# Substitutions in a nanobody directed at PqqD

The target is pyrroloquinoline quinone biosynthesis protein D (PqqD).

Target sequence: MTADTAKEADTTPAATPPWRPALAPPRRPPALAPAVHFRHDRVRDADLLVLPERVVVLRGTAGEILRLCDGIRDVDAIVADLAGRFPGAPVATEVPAFLGRLRREGWLR

Starting nanobody, numbered sequentially along the chain: QVQLQESGGGLVQPGGSLRLSCAASGFTVDDYNMYWVRQAPGEGREWVSVIIRGSTAKYYADSVKGRFTIARDNVKNTLYLLMDSLKSDDTAVYYCAASKTFFFLDDDPAHWGQGTQVTVSS

Predicted structure:
Amino acid sequence: MTADTAKEADTTPAATPPWRPALAPPRRPPALAPAVHFRHDRVRDADLLVLPERVVVLRGTAGEILRLCDGIRDVDAIVADLAGRFPGAPVATEVPAFLGRLRREGWLR
Amino acid sequence: QVQLQESGGGLVQPGGSLRLSCAASGFTVDDYNMYWVRQAPGEGREWVSVIIRGSTAKYYADSVKGRFTIARDNVKNTLYLLMDSLKSDDTAVYYCAASKTFFFLDDDPAHWGQGTQVTVSS
Repeated sequence: MTADTAKEADTTPAATPPWRPALAPPRRPPALAPAVHFRHDRVRDADLLVLPERVVVLRGTAGEILRLCDGIRDVDAIVADLAGRFPGAPVATEVPAFLGRLRREGWLR
Repeated sequence: QVQLQESGGGLVQPGGSLRLSCAASGFTVDDYNMYWVRQAPGEGREWVSVIIRGSTAKYYADSVKGRFTIARDNVKNTLYLLMDSLKSDDTAVYYCAASKTFFFLDDDPAHWGQGTQVTVSS
């Protein structure tokens, strides 16, 4: 058996090379999960994220990202928009990380 | 023990000016993104301005650009908001907050002050 061994083929397919993860954010344009709703309260000028079990009032700048999660803009488009509005903020690092976290938590699809 | 203490709020006429202060203890203001956030009665909170940790970069919400100025004094460990050309829509409780991230949600780690009331009324 063992002599038959041209066996790169016996190697379980490797996980994605480490150098690829920085370039592999979710490829699907982010959108809110079906049960999650973004609401802009025009009377209060406040952004809300409405989840099945609670409402989250958006205090910081996360509303700026969530407003762009329309299922049409991919992550690179979101980053480009926000980098133009916030030059010098760590947009390229934080936006993909934030979107990845919310997808893992089930708030984005 | 980490604390943020706002002061400098008050009653002012439209077109007037105020300077808010936020004294920090238990941490260094330069190590955090420092925010002003406001909340009108019965409404959600709205970010107003931020100064980036370890940097002079500053950002403002569109509603306050050109009227408000954020400043950080690392010697006094204090954040300021200079508010000019105040409007009735600026009436709110103003909070300072500290966060390691620029984009954050209500659930994210942050330190918040107790707030100072600004009322703009003729």

Every structure and outcome described here is a computed prediction rather than an experimental result.

## Histidine in place of Ala57

The modeled complex suggests that histidine in place of Ala57, in the binder's CDR2, does not change binding relative to the starting design. Alanine has no steady contact with the target, whereas histidine rests against target Gly88. Meanwhile, binder Tyr59 loses its hydrogen bond to the backbone of target Ala89, so gain and loss may cancel. The starting design remains the current lead.

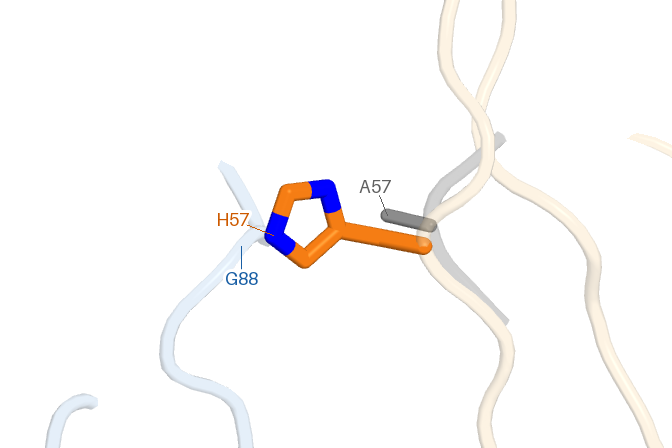
Histidine (orange) in place of binder Ala57 (gray), with target Gly88 (blue). Dashes in these pictures mark polar contacts in a single prediction; the text counts only contacts that most of the models share.

## Threonine in place of Ala57

Applied to this binder, threonine in place of Ala57 is predicted to be neutral for binding. The slightly larger side chain only grazes target Gly88, apparently adding too little contact to matter, and the substitution is not kept.

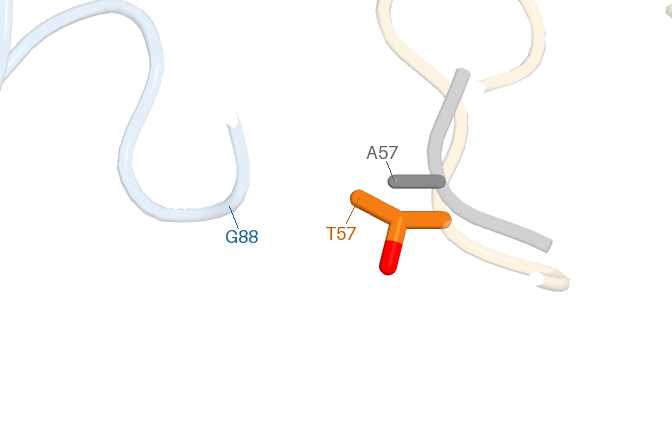
Threonine in place of binder Ala57, with target Gly88.

## Lysine in place of Thr101

The mutant with lysine in place of Thr101 in CDR3, set against the current lead, is predicted to be a weaker binder. Threonine lies against target Glu94. Lysine might seem a natural partner for that acid, but the mutant cannot be placed reliably on the target, so no contacts explain the loss. Thr101 stays.

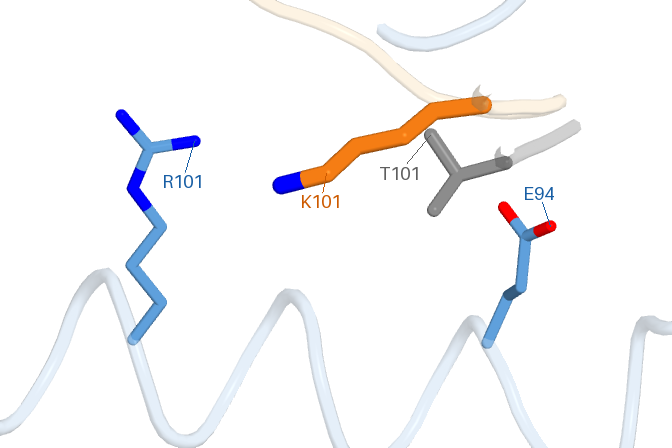
Lysine in place of binder Thr101, with target Glu94 and Arg101.

## Histidine in place of Asp106

For the mutant with histidine in place of Asp106 in CDR3, the computed strength of binding shrinks. Aspartate touches target Val57 and Arg59, forming both a salt bridge with the arginine and a hydrogen bond to its backbone. Histidine retains only the packing against that arginine.

Elsewhere, binder Phe104 gains a backbone hydrogen bond with target Thr61, and binder Tyr59 loses its bond to target Ala89. The lost interactions at position 106 probably outweigh the gain, and the aspartate is retained.

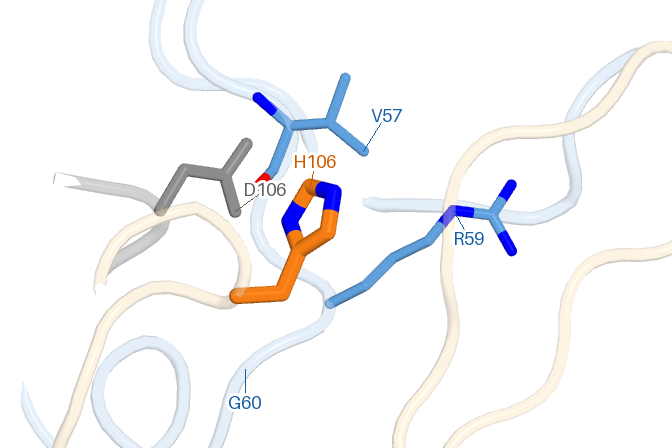
Histidine in place of binder Asp106, with the old binder laid onto the new pose beside target Val57, Arg59 and Gly60.

## Histidine in place of Ala57 and serine in place of Phe104

Introducing histidine in place of Ala57 and serine in place of Phe104 raises the binder's predicted affinity. His57 meets target Pro87 and Gly88 and hydrogen bonds to the proline's backbone. In CDR3, Phe104 simply leans on target Gly60, whereas serine makes hydrogen bonds with target Arg59, including one between the backbones.

Binder Leu105 gains contact with target Val56 and Arg101, and binder Ile52 with target Gly88. In exchange, binder Arg45 leaves target Arg59, and binder Tyr59 and Phe102 lose hydrogen bonds to target Ala89 and Thr61, respectively.

A small polar residue may let CDR3 settle against the target's main chain. Histidine alone is neutral, but serine is not tried alone, so the gain may need both. This mutant becomes the current lead.

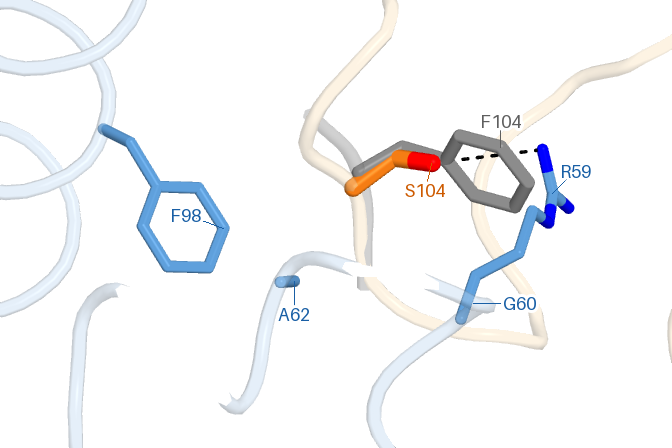
Serine in place of binder Phe104, with target Arg59, Gly60, Ala62 and Phe98.

## Tyrosine in place of Leu105

In comparison to the current lead, the binder carrying tyrosine in place of Leu105 shows a large loss of predicted affinity. This CDR3 leucine nestles among target Val56, Phe98, Arg101 and Trp107, a mostly hydrophobic pocket. The mutant has no dependable modeled position, but a plausible inference is that the pocket cannot accept a longer, rigid ring with a polar tip. Leucine stays.

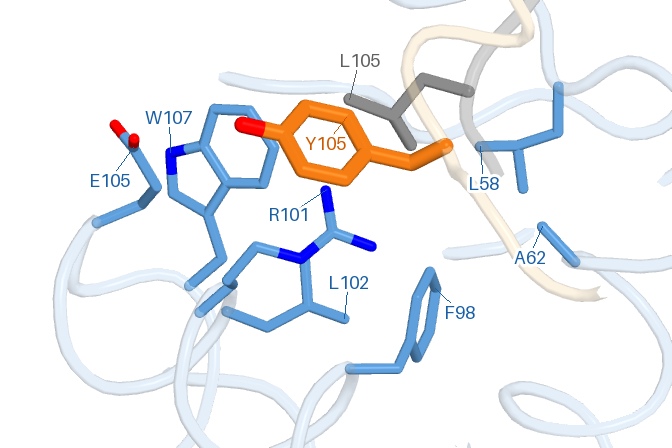
Tyrosine in place of binder Leu105, with target residues including Leu58, Phe98, Arg101 and Trp107.

## Valine in place of Ile52 and tyrosine in place of Leu105

Modeling suggests that valine in place of Ile52, together with tyrosine in place of Leu105, greatly loosens binding. In the current lead, Ile52 of CDR2 touches target Gly88 and Ala89 while Leu105 occupies its pocket. The mutant's contacts are too uncertain to interpret. Tyrosine alone already causes a large loss, so this result says little about valine, and neither substitution is kept.

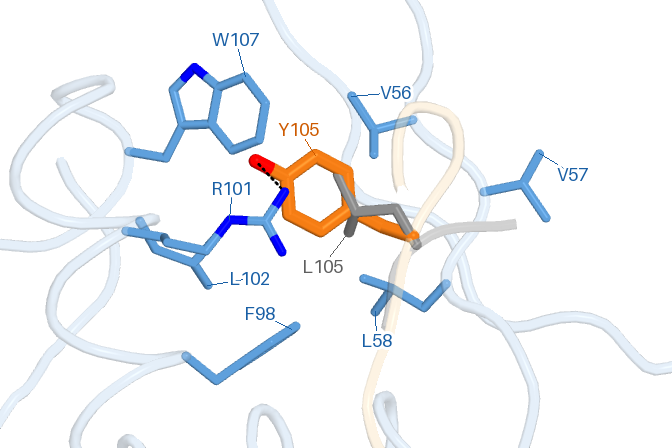
Tyrosine in place of binder Leu105 in the double mutant, with target residues including Val56, Phe98, Arg101 and Trp107.

## Phenylalanine in place of Tyr59 and valine in place of Thr101

Applied together, phenylalanine in place of Tyr59 and valine in place of Thr101 are predicted to be detrimental to binding. Tyr59, in CDR2, sits against target Phe86 and hydrogen bonds to the backbone of target Pro87. Phenylalanine touches target Phe86, Pro87 and Ala89 but lacks the hydroxyl for that bond, and binder Ile52 and His57 lose packing on the same loop.

Valine, like threonine, only brushes target Glu94. The contacts therefore point toward the missing tyrosine hydroxyl, although neither substitution is isolated. Both are discarded.

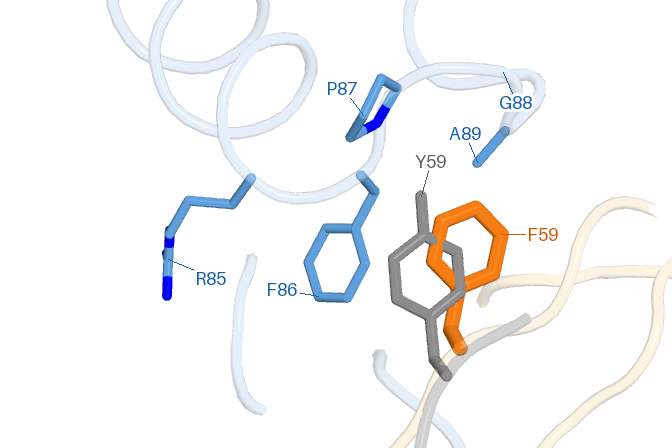
Phenylalanine in place of binder Tyr59, with target Arg85 through Ala89.

## Valine in place of Tyr59

The mutant with valine in place of Tyr59, set against the current lead, is predicted to be a much weaker binder. No trustworthy bound arrangement emerges. Valine has neither the ring that meets target Phe86 nor the hydroxyl that reaches target Pro87, and losing both plausibly unsettles this side of the interface. Tyrosine is retained.

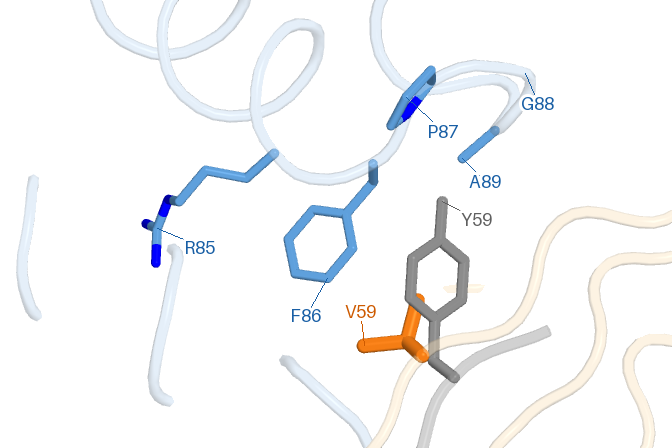
Valine in place of binder Tyr59, with target Arg85 through Ala89.

## Proline in place of Ile52

For the mutant with proline in place of Ile52, the predicted strength of binding grows markedly. Proline touches target Gly88 and Ala89, just as isoleucine does. Around it, binder Ser55 gains contact with target Gly88, while binder His57 loses that contact and its hydrogen bond to target Pro87. Binder Phe102 also leaves target Thr61.

These exchanges do not explain so large a gain. Proline restricts the backbone and may hold CDR2 in a shape suited to the target loop. This mutant becomes the current lead.

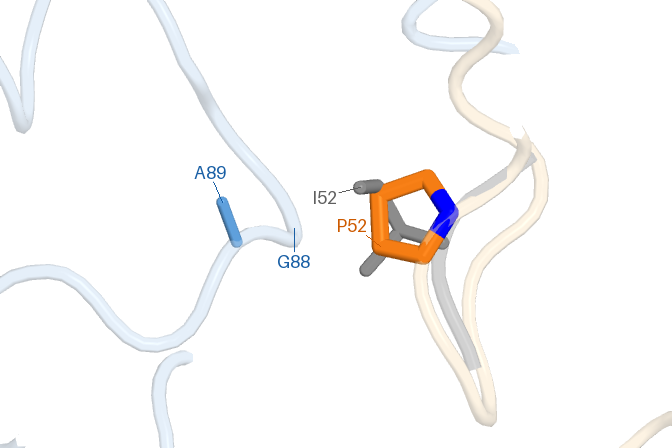
Proline in place of binder Ile52, with the old binder laid onto the new pose beside target Gly88 and Ala89.

## Tyrosine in place of Arg53 and valine in place of Asp106

Introducing tyrosine in place of Arg53 and valine in place of Asp106 sharply lowers the binder's predicted affinity. In CDR2, arginine skims target Gly88, and tyrosine skims target Pro90. Valine preserves aspartate's packing against target Val57 and its backbone hydrogen bonds to target Val57 and Arg59.

The contacts thus leave the loss unexplained. Removing a negative charge near target Arg59 could contribute, although the current lead has no salt bridge there and either substitution could be responsible. Neither is kept.

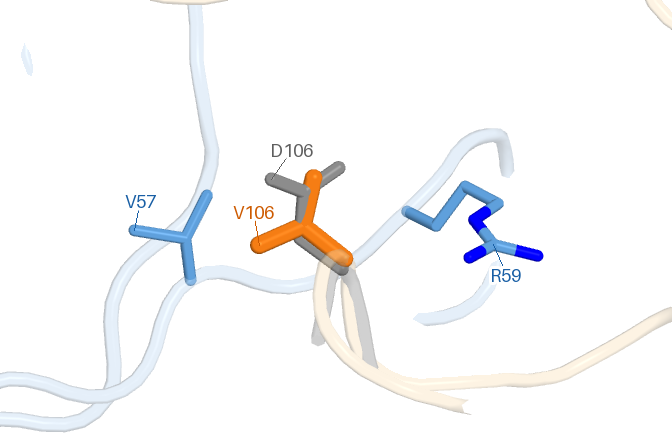
Valine in place of binder Asp106, with target Val57 and Arg59.

## Histidine in place of Tyr59 and tryptophan in place of Phe103

In comparison to the current lead, the binder carrying histidine in place of Tyr59 and tryptophan in place of Phe103 shows a loss of computed affinity. Histidine preserves the contact with target Phe86 and the hydrogen bond to target Pro87. Phe103, in CDR3, fits among target Thr61, Ala62, Ile65, Val91 and Val95. Tryptophan keeps these partners, reaches target Phe86 and Ala89, and adds hydrogen bonds to target Thr61.

Farther away, binder Tyr35, Glu46 and Ser63 lose interactions with target Arg59, Arg44 and Asp45, respectively. Added local contact may come at the expense of the overall fit, though the cost cannot be assigned to one substitution. The current lead stands.

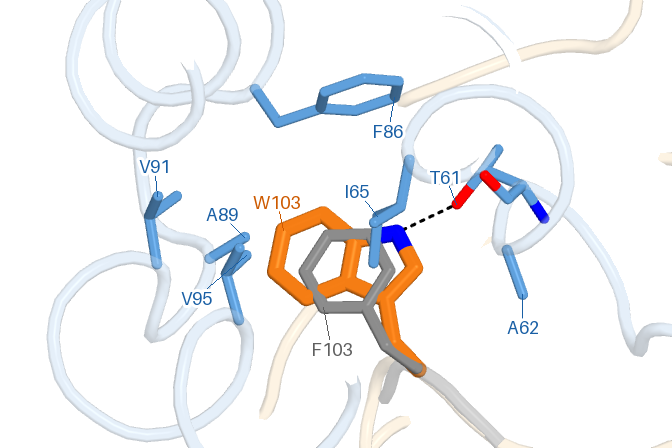
Tryptophan in place of binder Phe103, with target residues including Thr61, Ile65, Phe86 and Val95.

## Arginine in place of Leu105

Modeling suggests that arginine in place of Leu105 greatly loosens binding relative to the current lead. The mutant's placement is uncertain, but putting a long, charged side chain among target Val56, Phe98 and Trp107, beside the positive target Arg101, is likely to be costly. As with tyrosine, the pocket appears to prefer the compact, nonpolar leucine, which stays.

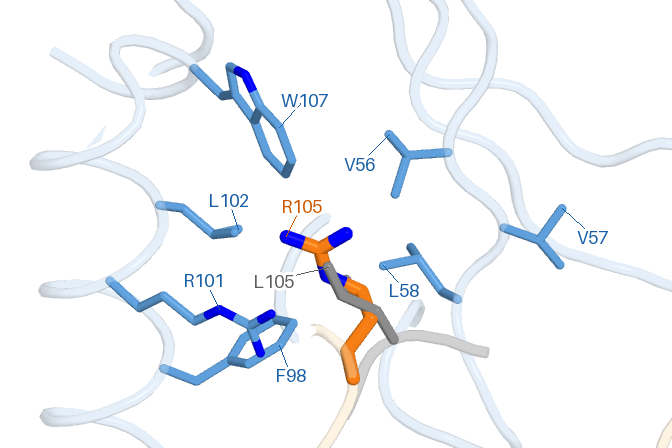
Arginine in place of binder Leu105, with the mutant laid onto the earlier design's pose among target residues including Val56, Phe98, Arg101 and Trp107.

## Valine in place of Pro52

Applied to the current lead, valine in place of Pro52 is predicted to be detrimental to binding. Valine scarcely reaches target Gly88 and Ala89, against which proline packs. The surrounding contacts revert to those seen with isoleucine: binder Ser55 leaves target Gly88, and binder His57 and Phe102 recover their earlier interactions.

Both branched residues fare worse than proline, which supports a role for backbone shape. Proline is retained.

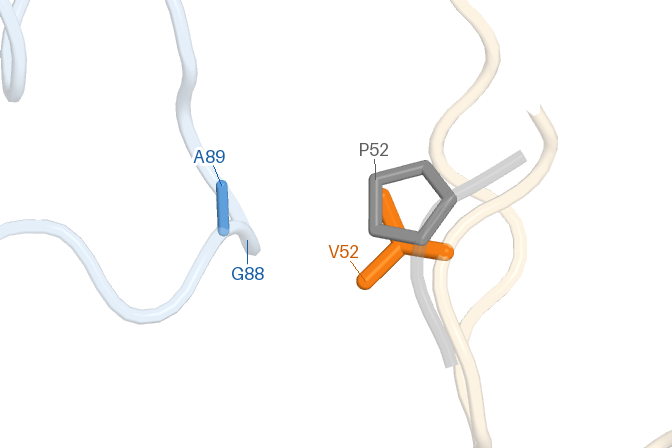
Valine in place of binder Pro52, with target Gly88 and Ala89.

## Aspartate in place of Lys100

The mutant with aspartate in place of Lys100 in CDR3, set against the current lead, is predicted to be a stronger binder. Both residues make only glancing contact with target Glu94. Binder Thr101 now packs against that glutamate, while binder Arg45 comes near the like-charged target Arg59.

No new salt bridge accounts for the gain, so the charge reversal may act indirectly, perhaps by adjusting CDR3. This mutant becomes the current lead.

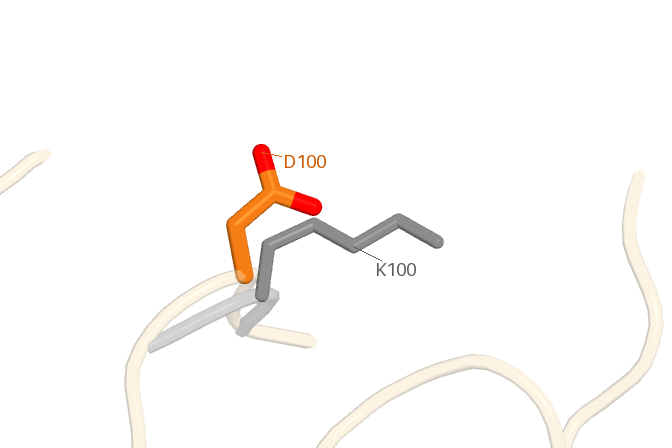
Aspartate in place of binder Lys100, with no target residue close enough to be drawn.

## Lysine in place of Arg53

For the mutant with lysine in place of Arg53, the predicted strength of binding persists at about the same level. Neither side chain has a steady target contact, and both are positive, which probably explains the tolerance. The current lead keeps arginine.

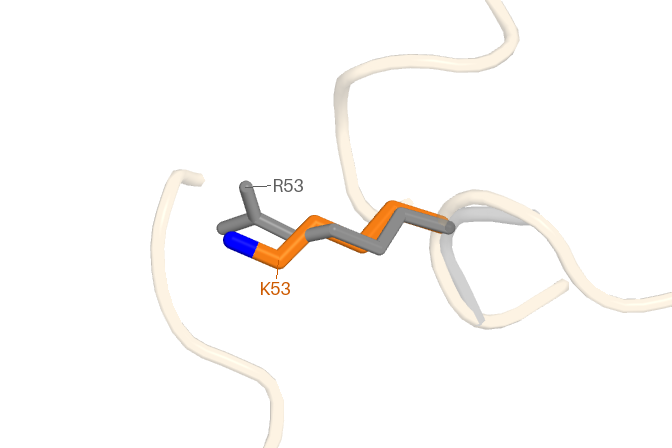
Lysine in place of binder Arg53, with no target residue near enough to be shown.

## Isoleucine in place of His57

Introducing isoleucine in place of His57 greatly lowers the binder's expected affinity. Both residues lie against target Pro87, and binder Ser55 loses its contact with target Gly88, a small change for so large an effect. Alanine, threonine and histidine are equivalent here in the starting design, so the loss may reflect isoleucine's nonpolar bulk or a CDR2 made less tolerant by Pro52. Histidine stays.

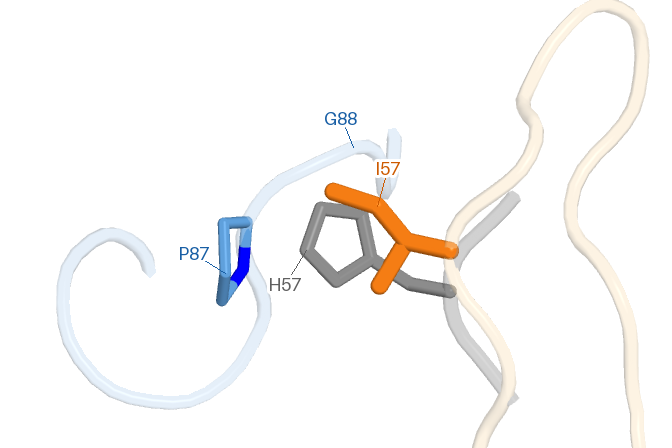
Isoleucine in place of binder His57, with target Pro87 and Gly88.

## The design with Pro52, His57, Asp100 and Ser104

The best design overall carries proline in place of Ile52, histidine in place of Ala57, aspartate in place of Lys100 and serine in place of Phe104. It is predicted to bind far better than the starting nanobody, and its interface is modeled with confidence.

Final sequence: QVQLQESGGGLVQPGGSLRLSCAASGFTVDDYNMYWVRQAPGEGREWVSVIPRGSTHKYYADSVKGRFTIARDNVKNTLYLLMDSLKSDDTAVYYCAASDTFFSLDDDPAHWGQGTQVTVSS

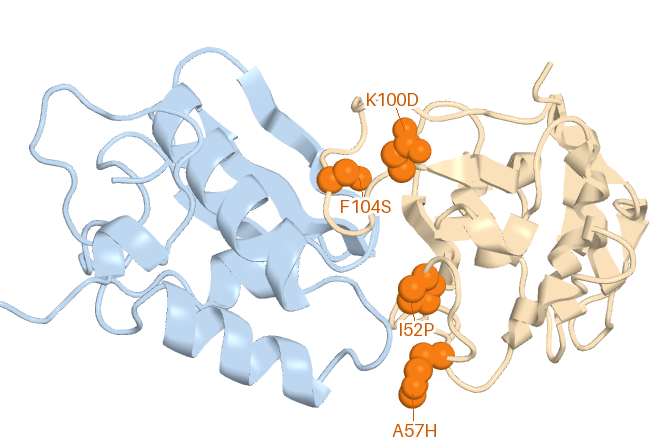
The whole final complex, with the target pale blue, the binder pale orange and the side chains that differ from the start as orange spheres.

## What the predictions favor against PqqD

The predictions favor two hydrophobic anchors in the binder's CDR3: Phe103 among target Thr61, Ala62, Ile65, Val91 and Val95, and Leu105 among target Val56, Phe98, Arg101 and Trp107. Beside them, a small serine at 104 (introduced with His57) and aspartate at 106 use their backbones to hydrogen bond with target Arg59 and Val57. Binder Asp108 forms a salt bridge with target Arg101, and aspartate is preferred to lysine at binder position 100.

Against the target loop from Phe86 to Ala89, the favored CDR2 has a rigid proline at 52, histidine at 57, and a tyrosine at 59 that supplies both a ring and a hydroxyl. Binder Trp47, never varied, adds framework contact with target Gly60 and Thr61.

In the binder, the predictions argue against large polar or charged residues at 105, lysine at 101, histidine at 106, isoleucine at 57, valine at 59, and isoleucine or valine at 52. The paired substitutions that replace Tyr59 or Asp106 are also disfavored, even when local contacts survive or increase.